The target was a PqqD family peptide modification chaperone from an Actinomycetes bacterium.

Target sequence, whose residues carry no prefix: MMPFADEVVRSGFVPIPGASVVAAYLDDEAVLYDTSSRHSALLNRTSMVIWSGCDGRATVSEICARVARLFSLPSTAVEADVEAAIRRFGESGFLHGVDPAPEMVPPDS

Starting antibody Fv, numbered sequentially along its heavy (H:) and light (L:) chains: VH: QVQLVQSGAEVKKPGSSVKVSCKASGYTFTGLLLHWVRQAPGQGLEWMGVIITAVNAQDYNQRFKGRVTITADESTSTAYMELSSLRSEDTAVYYCARTDHKSESMAYWGQGTLVTVSS VL: DIVMTQTPLSLSVTPGQPASISCRSSRSLVFLFGNTMLHWYLQKPGQSPQLLIYKASNRFIGVPDRFSGSGSGTDFTLKISRVEAEDVGVYYCSQSLKFPVTFGQGTKLEIK

The two are predicted to dock like this:
Amino acid sequence: MMPFADEVVRSGFVPIPGASVVAAYLDDEAVLYDTSSRHSALLNRTSMVIWSGCDGRATVSEICARVARLFSLPSTAVEADVEAAIRRFGESGFLHGVDPAPEMVPPDS
Amino acid sequence: QVQLVQSGAEVKKPGSSVKVSCKASGYTFTGLLLHWVRQAPGQGLEWMGVIITAVNAQDYNQRFKGRVTITADESTSTAYMELSSLRSEDTAVYYCARTDHKSESMAYWGQGTLVTVSS
Amino acid sequence: DIVMTQTPLSLSVTPGQPASISCRSSRSLVFLFGNTMLHWYLQKPGQSPQLLIYKASNRFIGVPDRFSGSGSGTDFTLKISRVEAEDVGVYYCSQSLKFPVTFGQGTKLEIK
Repeated sequence: MMPFADEVVRSGFVPIPGASVVAAYLDDEAVLYDTSSRHSALLNRTSMVIWSGCDGRATVSEICARVARLFSLPSTAVEADVEAAIRRFGESGFLHGVDPAPEMVPPDS
Repeated sequence: QVQLVQSGAEVKKPGSSVKVSCKASGYTFTGLLLHWVRQAPGQGLEWMGVIITAVNAQDYNQRFKGRVTITADESTSTAYMELSSLRSEDTAVYYCARTDHKSESMAYWGQGTLVTVSS
Repeated sequence: DIVMTQTPLSLSVTPGQPASISCRSSRSLVFLFGNTMLHWYLQKPGQSPQLLIYKASNRFIGVPDRFSGSGSGTDFTLKISRVEAEDVGVYYCSQSLKFPVTFGQGTKLEIK
């Protein structure tokens, strides 16, 4: 199973952290380590906040709203960065792929 | 100011073990990656492994086939690298190095510890 | 494992002249937020390695501006615009994308 693809990151997507990923938080930063892929990352405050929202419960839209609120920015100012971070987390193997939320039903389908 | 001070040079016989220490000062020890890198005489740099104390994890270069053990004592801000079943090819300078958050690279290095393995 | 390949392995330069060292990785080093996890170290004679350039193009604190890094993806270059006597040593590229951390073979820079 492919862990992640670029076209899946949209407002209803729910990112799920990989089972072999461990994380620790130090002040306003985080360390991620995937024991299976052996990727590691040091996350600055923005990346840490985005990662903390990738809990298997929040949608991309909800993560964007949290980031916007925390940094006192409009949602449009953070959307691209949040989506890019989630894509990169997925491409690095830190996230599972997930289906879109059930409410995303195509028109006339 | 981040500073890494390593234990002194050692002379060891084949088949024995060596344990090199690396004491950190001037920062919080927890949560950062501390690497061990060695350099045989006239050779390049070879990564041995890392400890990530905040997640209680280590990762090792498989070339050493389980001969390397990296540990840390947070109360003394000291990391250790133990290399067992020593061979003459293990003669090298052993460095500890700490990753910096901004650069995400080995920004701070210890002074190095020469380990000589001979009969 | 990500293989790092440096060229040349040895370089002899007249003082005041430029120098250029190439590094190639066996896979892309691009990571989060477009950061490229490629770093350059200098090991001066008798000393520990020291960080020069991080994330392909950023000079570490205290590094003179005659040092510059460039490149993306898999092909990287370290340049010294005007070589000085204190620049003598062995230069290593390295990746921090995934374990094991790997280094190029090193490029020994000497003054003629």

All structures and binding outcomes here were computed, and none was checked by experiment.

## Mutant 1: L:L32E

After L:L32E, the binder was predicted to hold the target more loosely than the current lead, the starting antibody. In CDR-L1, the leucine had rested against R88 and F89 on a target helix. Glutamate gave that up for a hydrogen bond to S47, while H:A57 lost Y33 and H:E104 lost its bond to the L42 backbone. A polar contact was apparently a poor trade for hydrophobic packing.

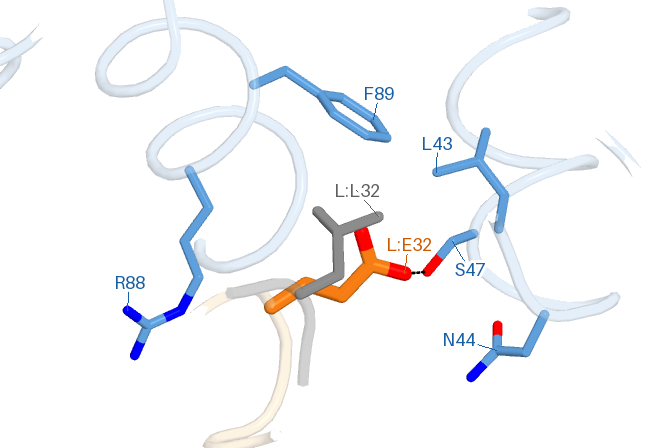
L:L32E near S47, R88 and F89, with the old binder laid onto the new pose, the old side chain gray, the new one orange and target residues blue. The close-ups each come from a single predicted structure, whose polar contacts are dashed; only those that persist from model to model count as bonds in the text.

## Mutant 2: L:K98Q

What L:K98Q did, basically, was leave predicted binding as it was. Like lysine, glutamine at this CDR-L3 position hydrogen-bonded to the S37 backbone and lay against H39. It also touched R38 and bonded to H39, with no clear benefit. The positive charge seemed dispensable, but the lead kept its lysine.

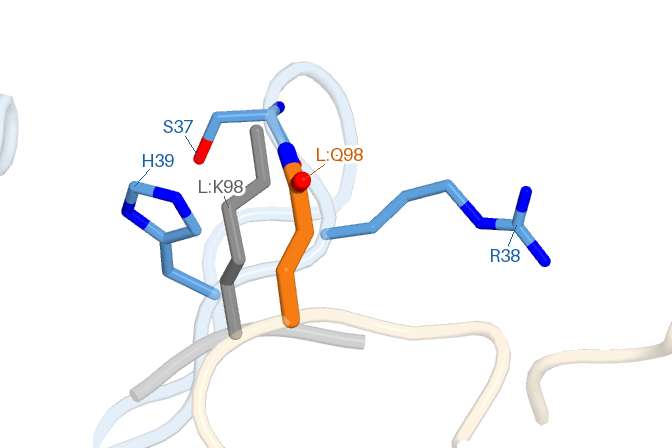
L:K98Q beside S37, R38 and H39.

## Mutant 3: H:G31L and H:I52N

Together, H:G31L and H:I52N strongly destabilized the modelled complex, leaving no reliable pose. H:G31 in CDR-H1 had only grazed L26 and V31, while H:I52 in CDR-H2 had covered V31 and Y33. Asparagine may have been too polar for that greasy patch, or leucine too large for the glycine's place.

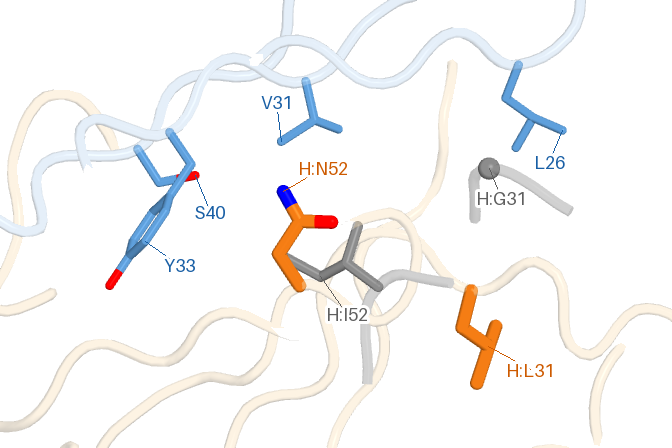
H:I52N and H:G31L with L26, V31, Y33 and S40.

## Mutant 4: H:T28V, L:F31I and L:F99S

For this binder, H:T28V, L:F31I and L:F99S severely hindered predicted binding, and the pose became uncertain. H:T28 had no consistent contact to lose. L:F31, however, had nestled against A41, S92 and F94, and L:F99 against Y33, R38 and S40, with a backbone hydrogen bond to R38. Removing these broad rings was the likeliest cause.

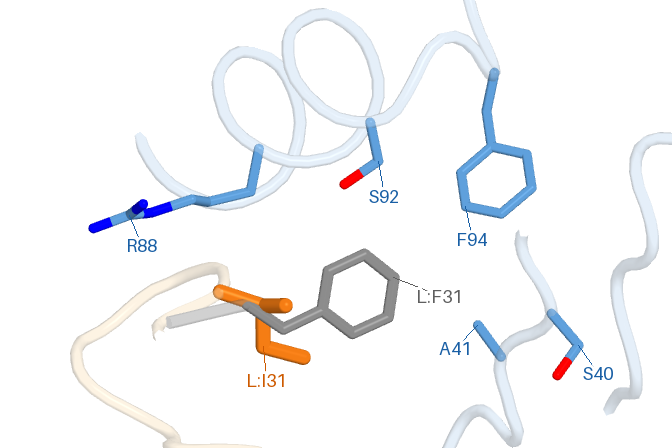
L:F31I near A41, S92 and F94, with the mutant laid onto the earlier pose.

## Mutant 5: H:D100E

Upon H:D100E, the complex was expected to form about as readily as before. Both acids at this CDR-H3 position merely brushed L42, so the extra methylene found nothing new to grip. The lead stayed the same.

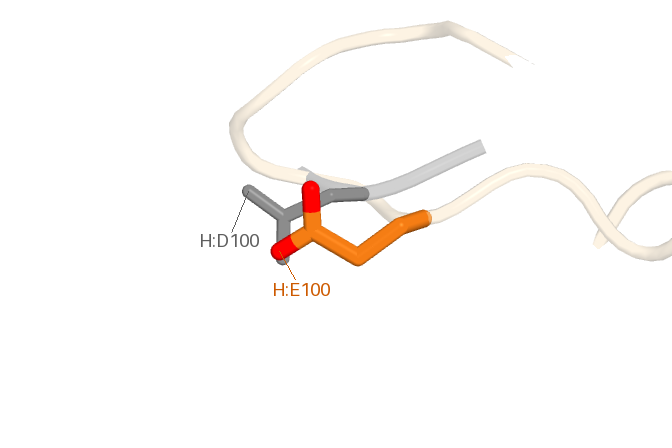
H:D100E, with no target residue close enough to be drawn.

## Mutant 6: H:T30K and L:K98E

With H:T30K and L:K98E, the binder's predicted hold was looser than the current lead's. Threonine and lysine alike skimmed L26 from CDR-H1. L:E98 hydrogen-bonded to H39 but lost the S37 backbone bond, and H:E104 let go of the L42 backbone. Unlike lysine or glutamine, a charged glutamate cannot donate a hydrogen bond to a backbone carbonyl, which may have mattered.

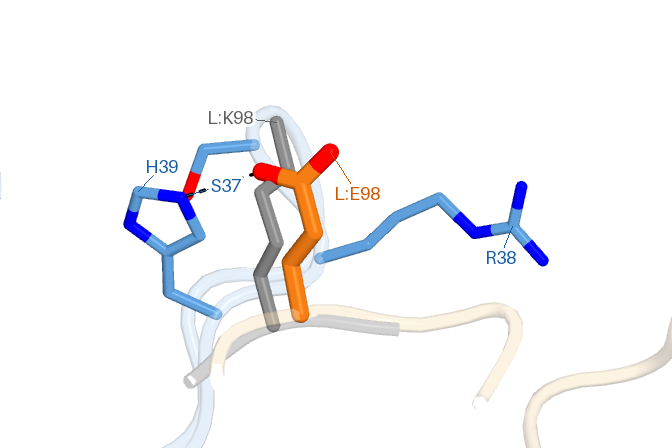
L:K98E beside S37, R38 and H39.

## Mutant 7: H:A54L, H:V55L and L:P100S

What H:A54L, H:V55L and L:P100S did was sharply reduce predicted binding, with no dependable pose remaining. In CDR-H2, H:V55 had sat against V22, A23 and A24, and H:A54 had just reached A24. Adjacent leucines may have crowded this stretch. L:P100 had scarcely touched R38, but losing its rigid ring could have loosened CDR-L3.

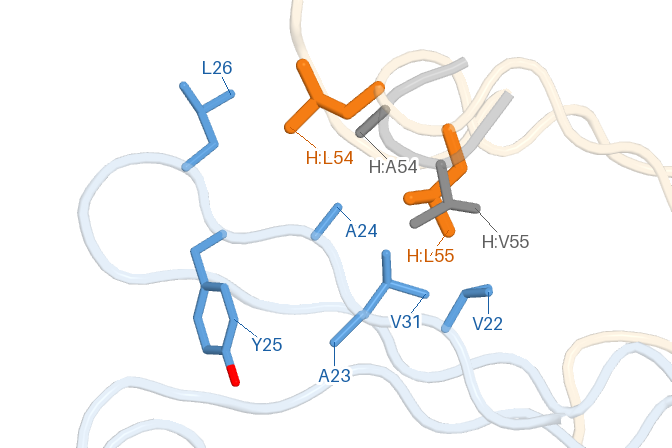
H:V55L and H:A54L along target residues V22 to L26.

## Mutant 8: H:D59W and H:H101K

The computed outcome of H:D59W and H:H101K was a much less stable complex that could not be placed with confidence. H:D59 in CDR-H2 had hydrogen-bonded to Y33 and formed a salt bridge with R38, an arrangement that bulky, uncharged tryptophan could not reproduce. H:H101 in CDR-H3 had bonded to E29. Either replacement could have contributed.

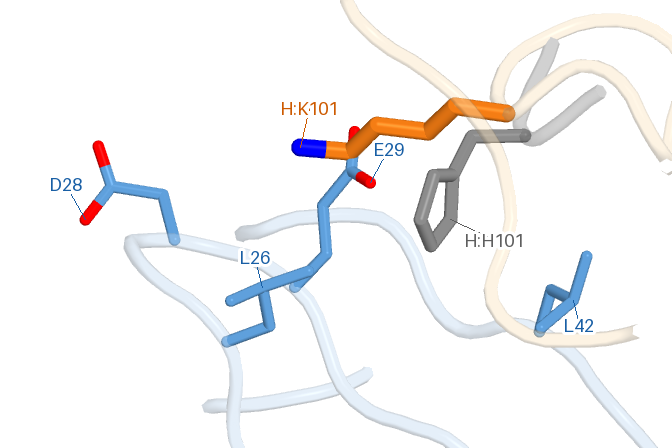
H:H101K near D28, E29 and L42, with the mutant laid onto the earlier pose.

## Mutant 9: H:A57Y, L:F31V and L:F99V

H:A57Y, L:F31V and L:F99V greatly hindered binding in the prediction, which offered no trustworthy pose. Valines probably could not fill the spaces the phenylalanines had occupied beside F94 and Y33, echoing mutant 4. Tyrosine also added considerable bulk where H:A57 in CDR-H2 had met Y33, so the blame could not be divided.

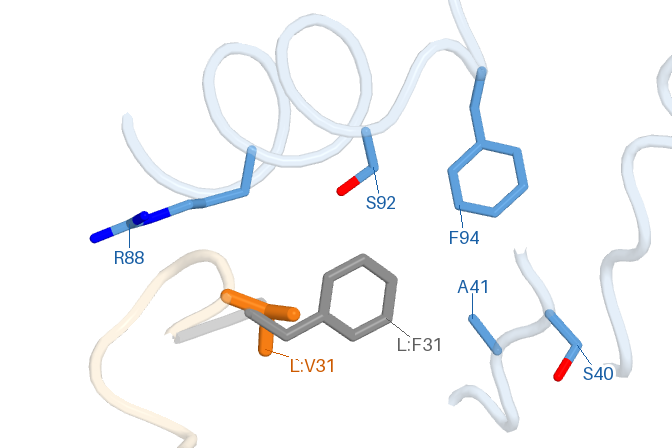
L:F31V near A41, S92 and F94, with the mutant laid onto the earlier pose.

## Mutant 10: H:H101F and L:L97V

Upon H:H101F and L:L97V, the modelled complex formed more readily, and this became the current lead. Phenylalanine gave up histidine's hydrogen bond to E29 but spread across E29, L42, L43 and N44, suggesting that this partly greasy surface suited a nonpolar ring. In CDR-L3, the shorter L:V97 only grazed H39 and S40, where leucine had leaned on H39. L:F33 also gained R88, while H:E104 lost its bond to the L42 backbone. Neither mutation was tested alone.

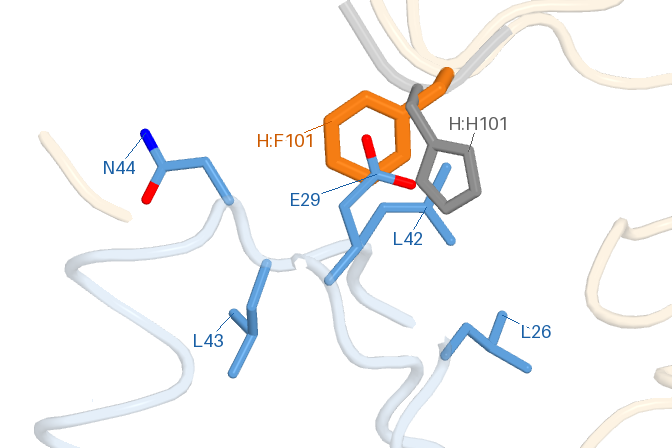
H:H101F with E29, L42, L43 and N44.

## Mutant 11: H:A57L

After H:A57L, the binder was predicted to grip the target more tightly than the current lead, and replaced it. Alanine had originally touched Y33, whereas leucine reached V22, a natural hydrophobic partner. Across the interface, L:R27 gained a hydrogen bond to H39 and L:V97 a backbone-to-backbone bond with S40, so the whole antibody may have settled into a closer fit.

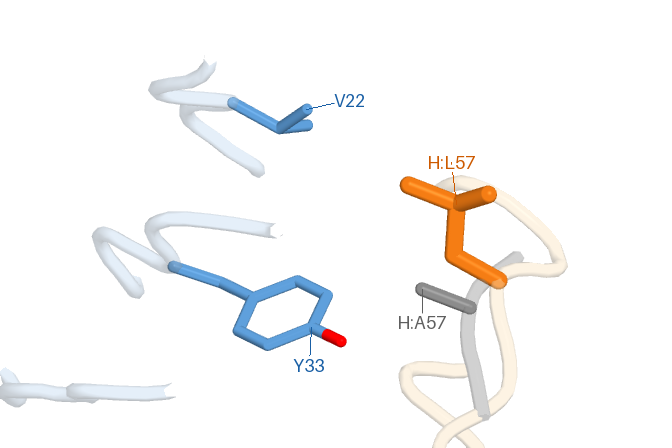
H:A57L with V22 and Y33.

## Mutant 12: H:T30K, H:A54V and L:G34D

What H:T30K, H:A54V and L:G34D did was boost predicted binding, and all were carried into a new lead. H:K30 lay against L26, as threonine had by then. Valine turned alanine's glancing contact into packing on A24 and L26. In CDR-L1, aspartate formed a salt bridge with R88 where glycine had made no lasting contact. H:I52 also regained V31, and L:F31 regained A41. Valine and aspartate were both plausible sources of the gain.

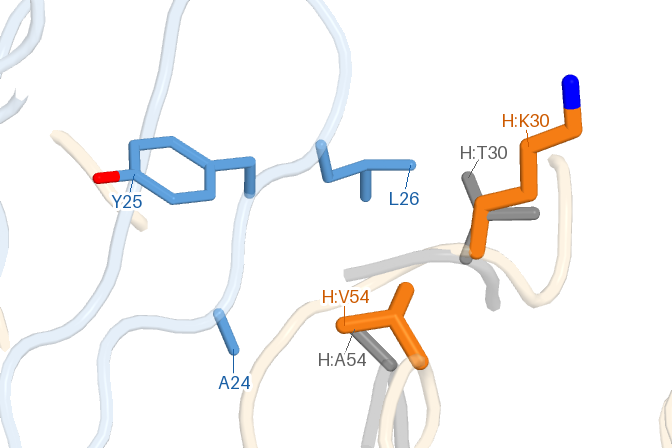
H:A54V and H:T30K beside A24, Y25 and L26.

## Mutant 13: L:F33Y, L:V97T and L:K98E

The combination of L:F33Y, L:V97T and L:K98E markedly destabilized the predicted complex. L:F33 in CDR-L1 had packed against S47, A85, R88 and F89. Tyrosine bonded to S47 but lost A85 and F89, perhaps because its hydroxyl pulled the ring out of position. L:T97 preserved the backbone bond to S40. L:E98 bonded to H39, while L:R27 lost that partner and H:I52 lost V31. As in mutant 6, this glutamate accompanied a setback.

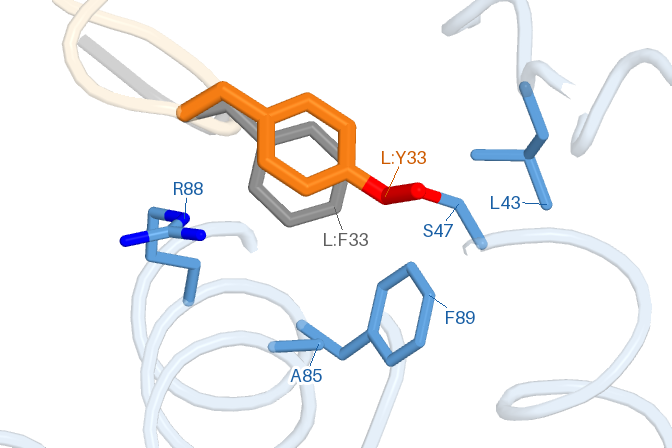
L:F33Y among S47, A85, R88 and F89.

## Mutant 14: H:V54A, L:D34G and L:V97L

For this binder, the reversions H:V54A, L:D34G and L:V97L greatly hindered predicted binding. Alanine barely reached A24, glycine forfeited the R88 salt bridge, and leucine returned to H39 at the expense of the S40 backbone bond. H:L32 also slipped off E29 and A30, and H:I52 off V31. Since H:K30 remained, the reverted positions evidently mattered as a group.

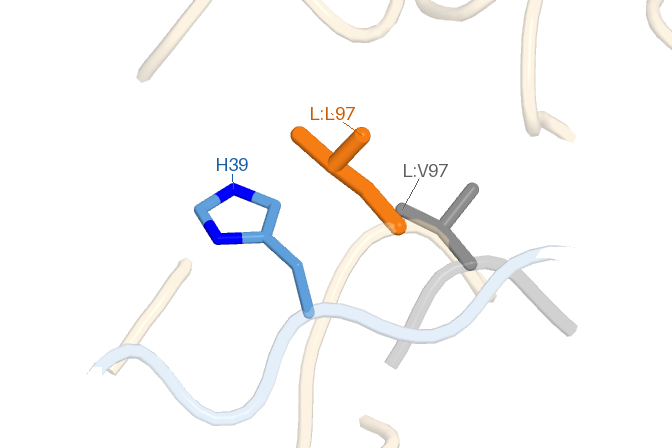
L:V97L beside H39.

## Mutant 15: H:L33V and H:D59E

Upon H:L33V and H:D59E, the complex was computed to form far less readily. Valine in CDR-H1 packed against V31, which leucine had only brushed, and glutamate kept aspartate's interactions with Y33 and R38. The contacts did not explain the drop.

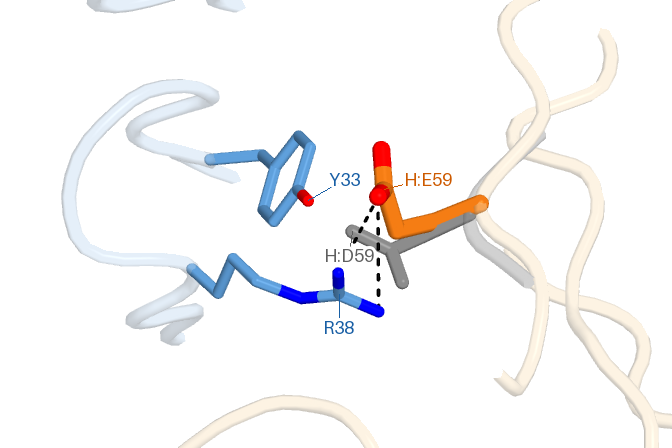
H:D59E with Y33 and R38.

## Mutant 16: H:Q58G and L:D34Q

After H:Q58G and L:D34Q, the binder was expected to hold on about as tightly as the current lead, which stayed in place. Position H:58 in CDR-H2 hardly touched Y33 either way. L:Q34 rested on R88 without a salt bridge, and H:I52 lost V31. The charge pairing therefore seemed optional, at least with another side chain there to meet the arginine.

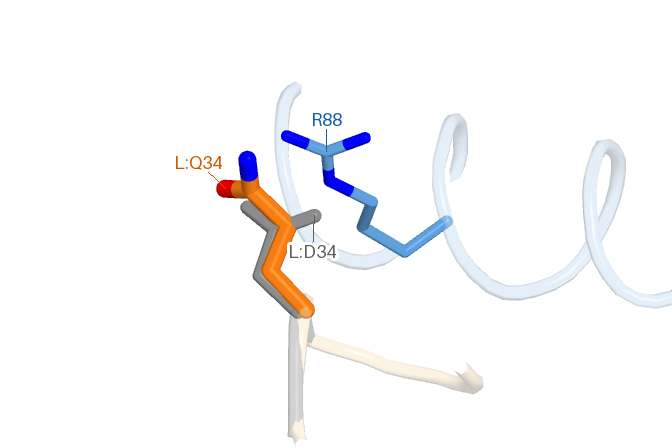
L:D34Q beside R88.

## Mutant 17: H:I52V, H:L57R and H:F101K

What H:I52V, H:L57R and H:F101K did was reduce predicted binding. Valine lost isoleucine's packing on V31 and Y33, and arginine only skimmed V22 and T35 where leucine had covered V22 and Y33. Lysine found a salt bridge with D28 and stayed on E29, but left L42, L43 and N44. That bridge and a new contact between H:L32 and A24 apparently could not repay the lost packing.

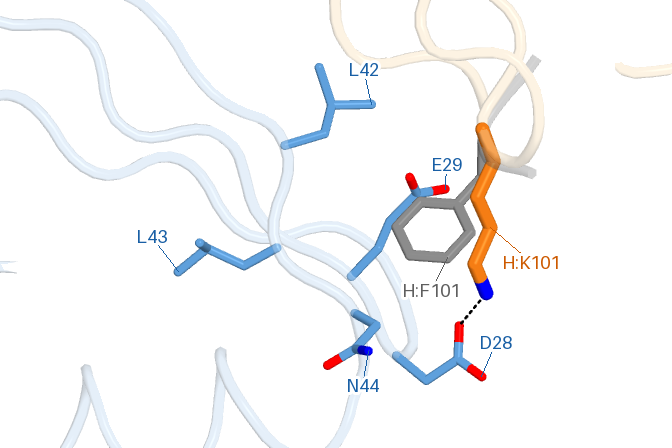
H:F101K with D28, E29, L42, L43 and N44.

## Mutant 18: H:L33G, L:F33G and L:K98V

The outcome of H:L33G, L:F33G and L:K98V was a far less stable modelled complex. H:G33 lost leucine's faint touch on V31, while L:V98 kept H39 and added R38. L:G33 surrendered nearly all the ring's contact with S47, A85, R88 and F89, probably the heaviest cost. H:V55 gained V22, but H:L32 came off E29 and A30, and H:I52 off V31, perhaps because glycines made the loops floppier.

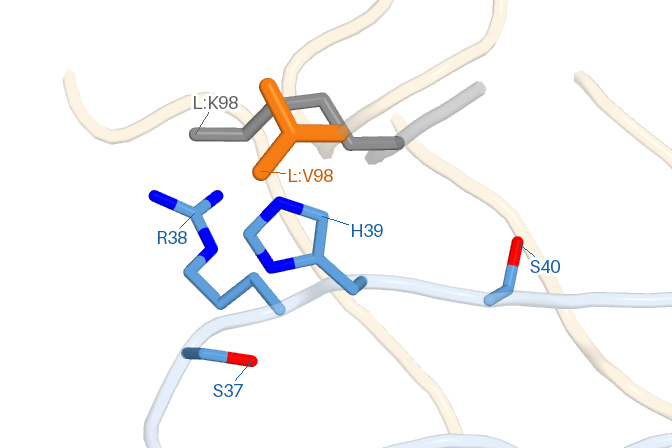
L:K98V with S37, R38, H39 and S40.

## What the target wanted

Mutant 12 was the best design overall, with a confidently modelled interface and far better predicted binding than the start. It carried H:T30K, H:A54V, H:A57L, H:H101F, L:G34D and L:L97V.

Final sequence: VH: QVQLVQSGAEVKKPGSSVKVSCKASGYTFKGLLLHWVRQAPGQGLEWMGVIITVVNLQDYNQRFKGRVTITADESTSTAYMELSSLRSEDTAVYYCARTDFKSESMAYWGQGTLVTVSS VL: DIVMTQTPLSLSVTPGQPASISCRSSRSLVFLFDNTMLHWYLQKPGQSPQLLIYKASNRFIGVPDRFSGSGSGTDFTLKISRVEAEDVGVYYCSQSVKFPVTFGQGTKLEIK

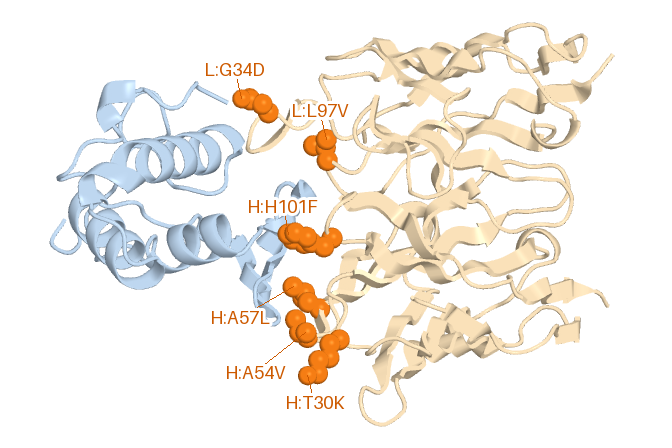
The final complex, with the target pale blue, the binder pale orange and side chains that differ from the start as orange spheres.

The predictions favored well-fitted hydrophobic side chains over most of the site. On the heavy chain, H:I52, H:V54, H:V55 and H:L57 covered V22, A24, L26, V31 and Y33. The never-mutated H:L32 lay between L26 and L42, and H:F101 spanned E29 and L42 to N44. On the light chain, the preferred residues were L:F31 beside F94, L:L32 and L:F33 against R88 and F89, and L:F99 against Y33, R38 and S40.

The favored polar contacts were H:D59 with Y33 and R38, and the backbone bonds of L:V97 with S40 and L:F99 with R38. There was some freedom at the edges, where L:98 accepted lysine or glutamine, L:34 aspartate or glutamine, and H:100 either acid.

The predictions argued against trading packing for a hydrogen bond or salt bridge, most directly at L:32. Shrinking the light-chain phenylalanines, placing glutamate at L:98, putting leucines at both H:54 and H:55, and changing H:L33 or H:D59 also looked risky, though each was tried only alongside other mutations.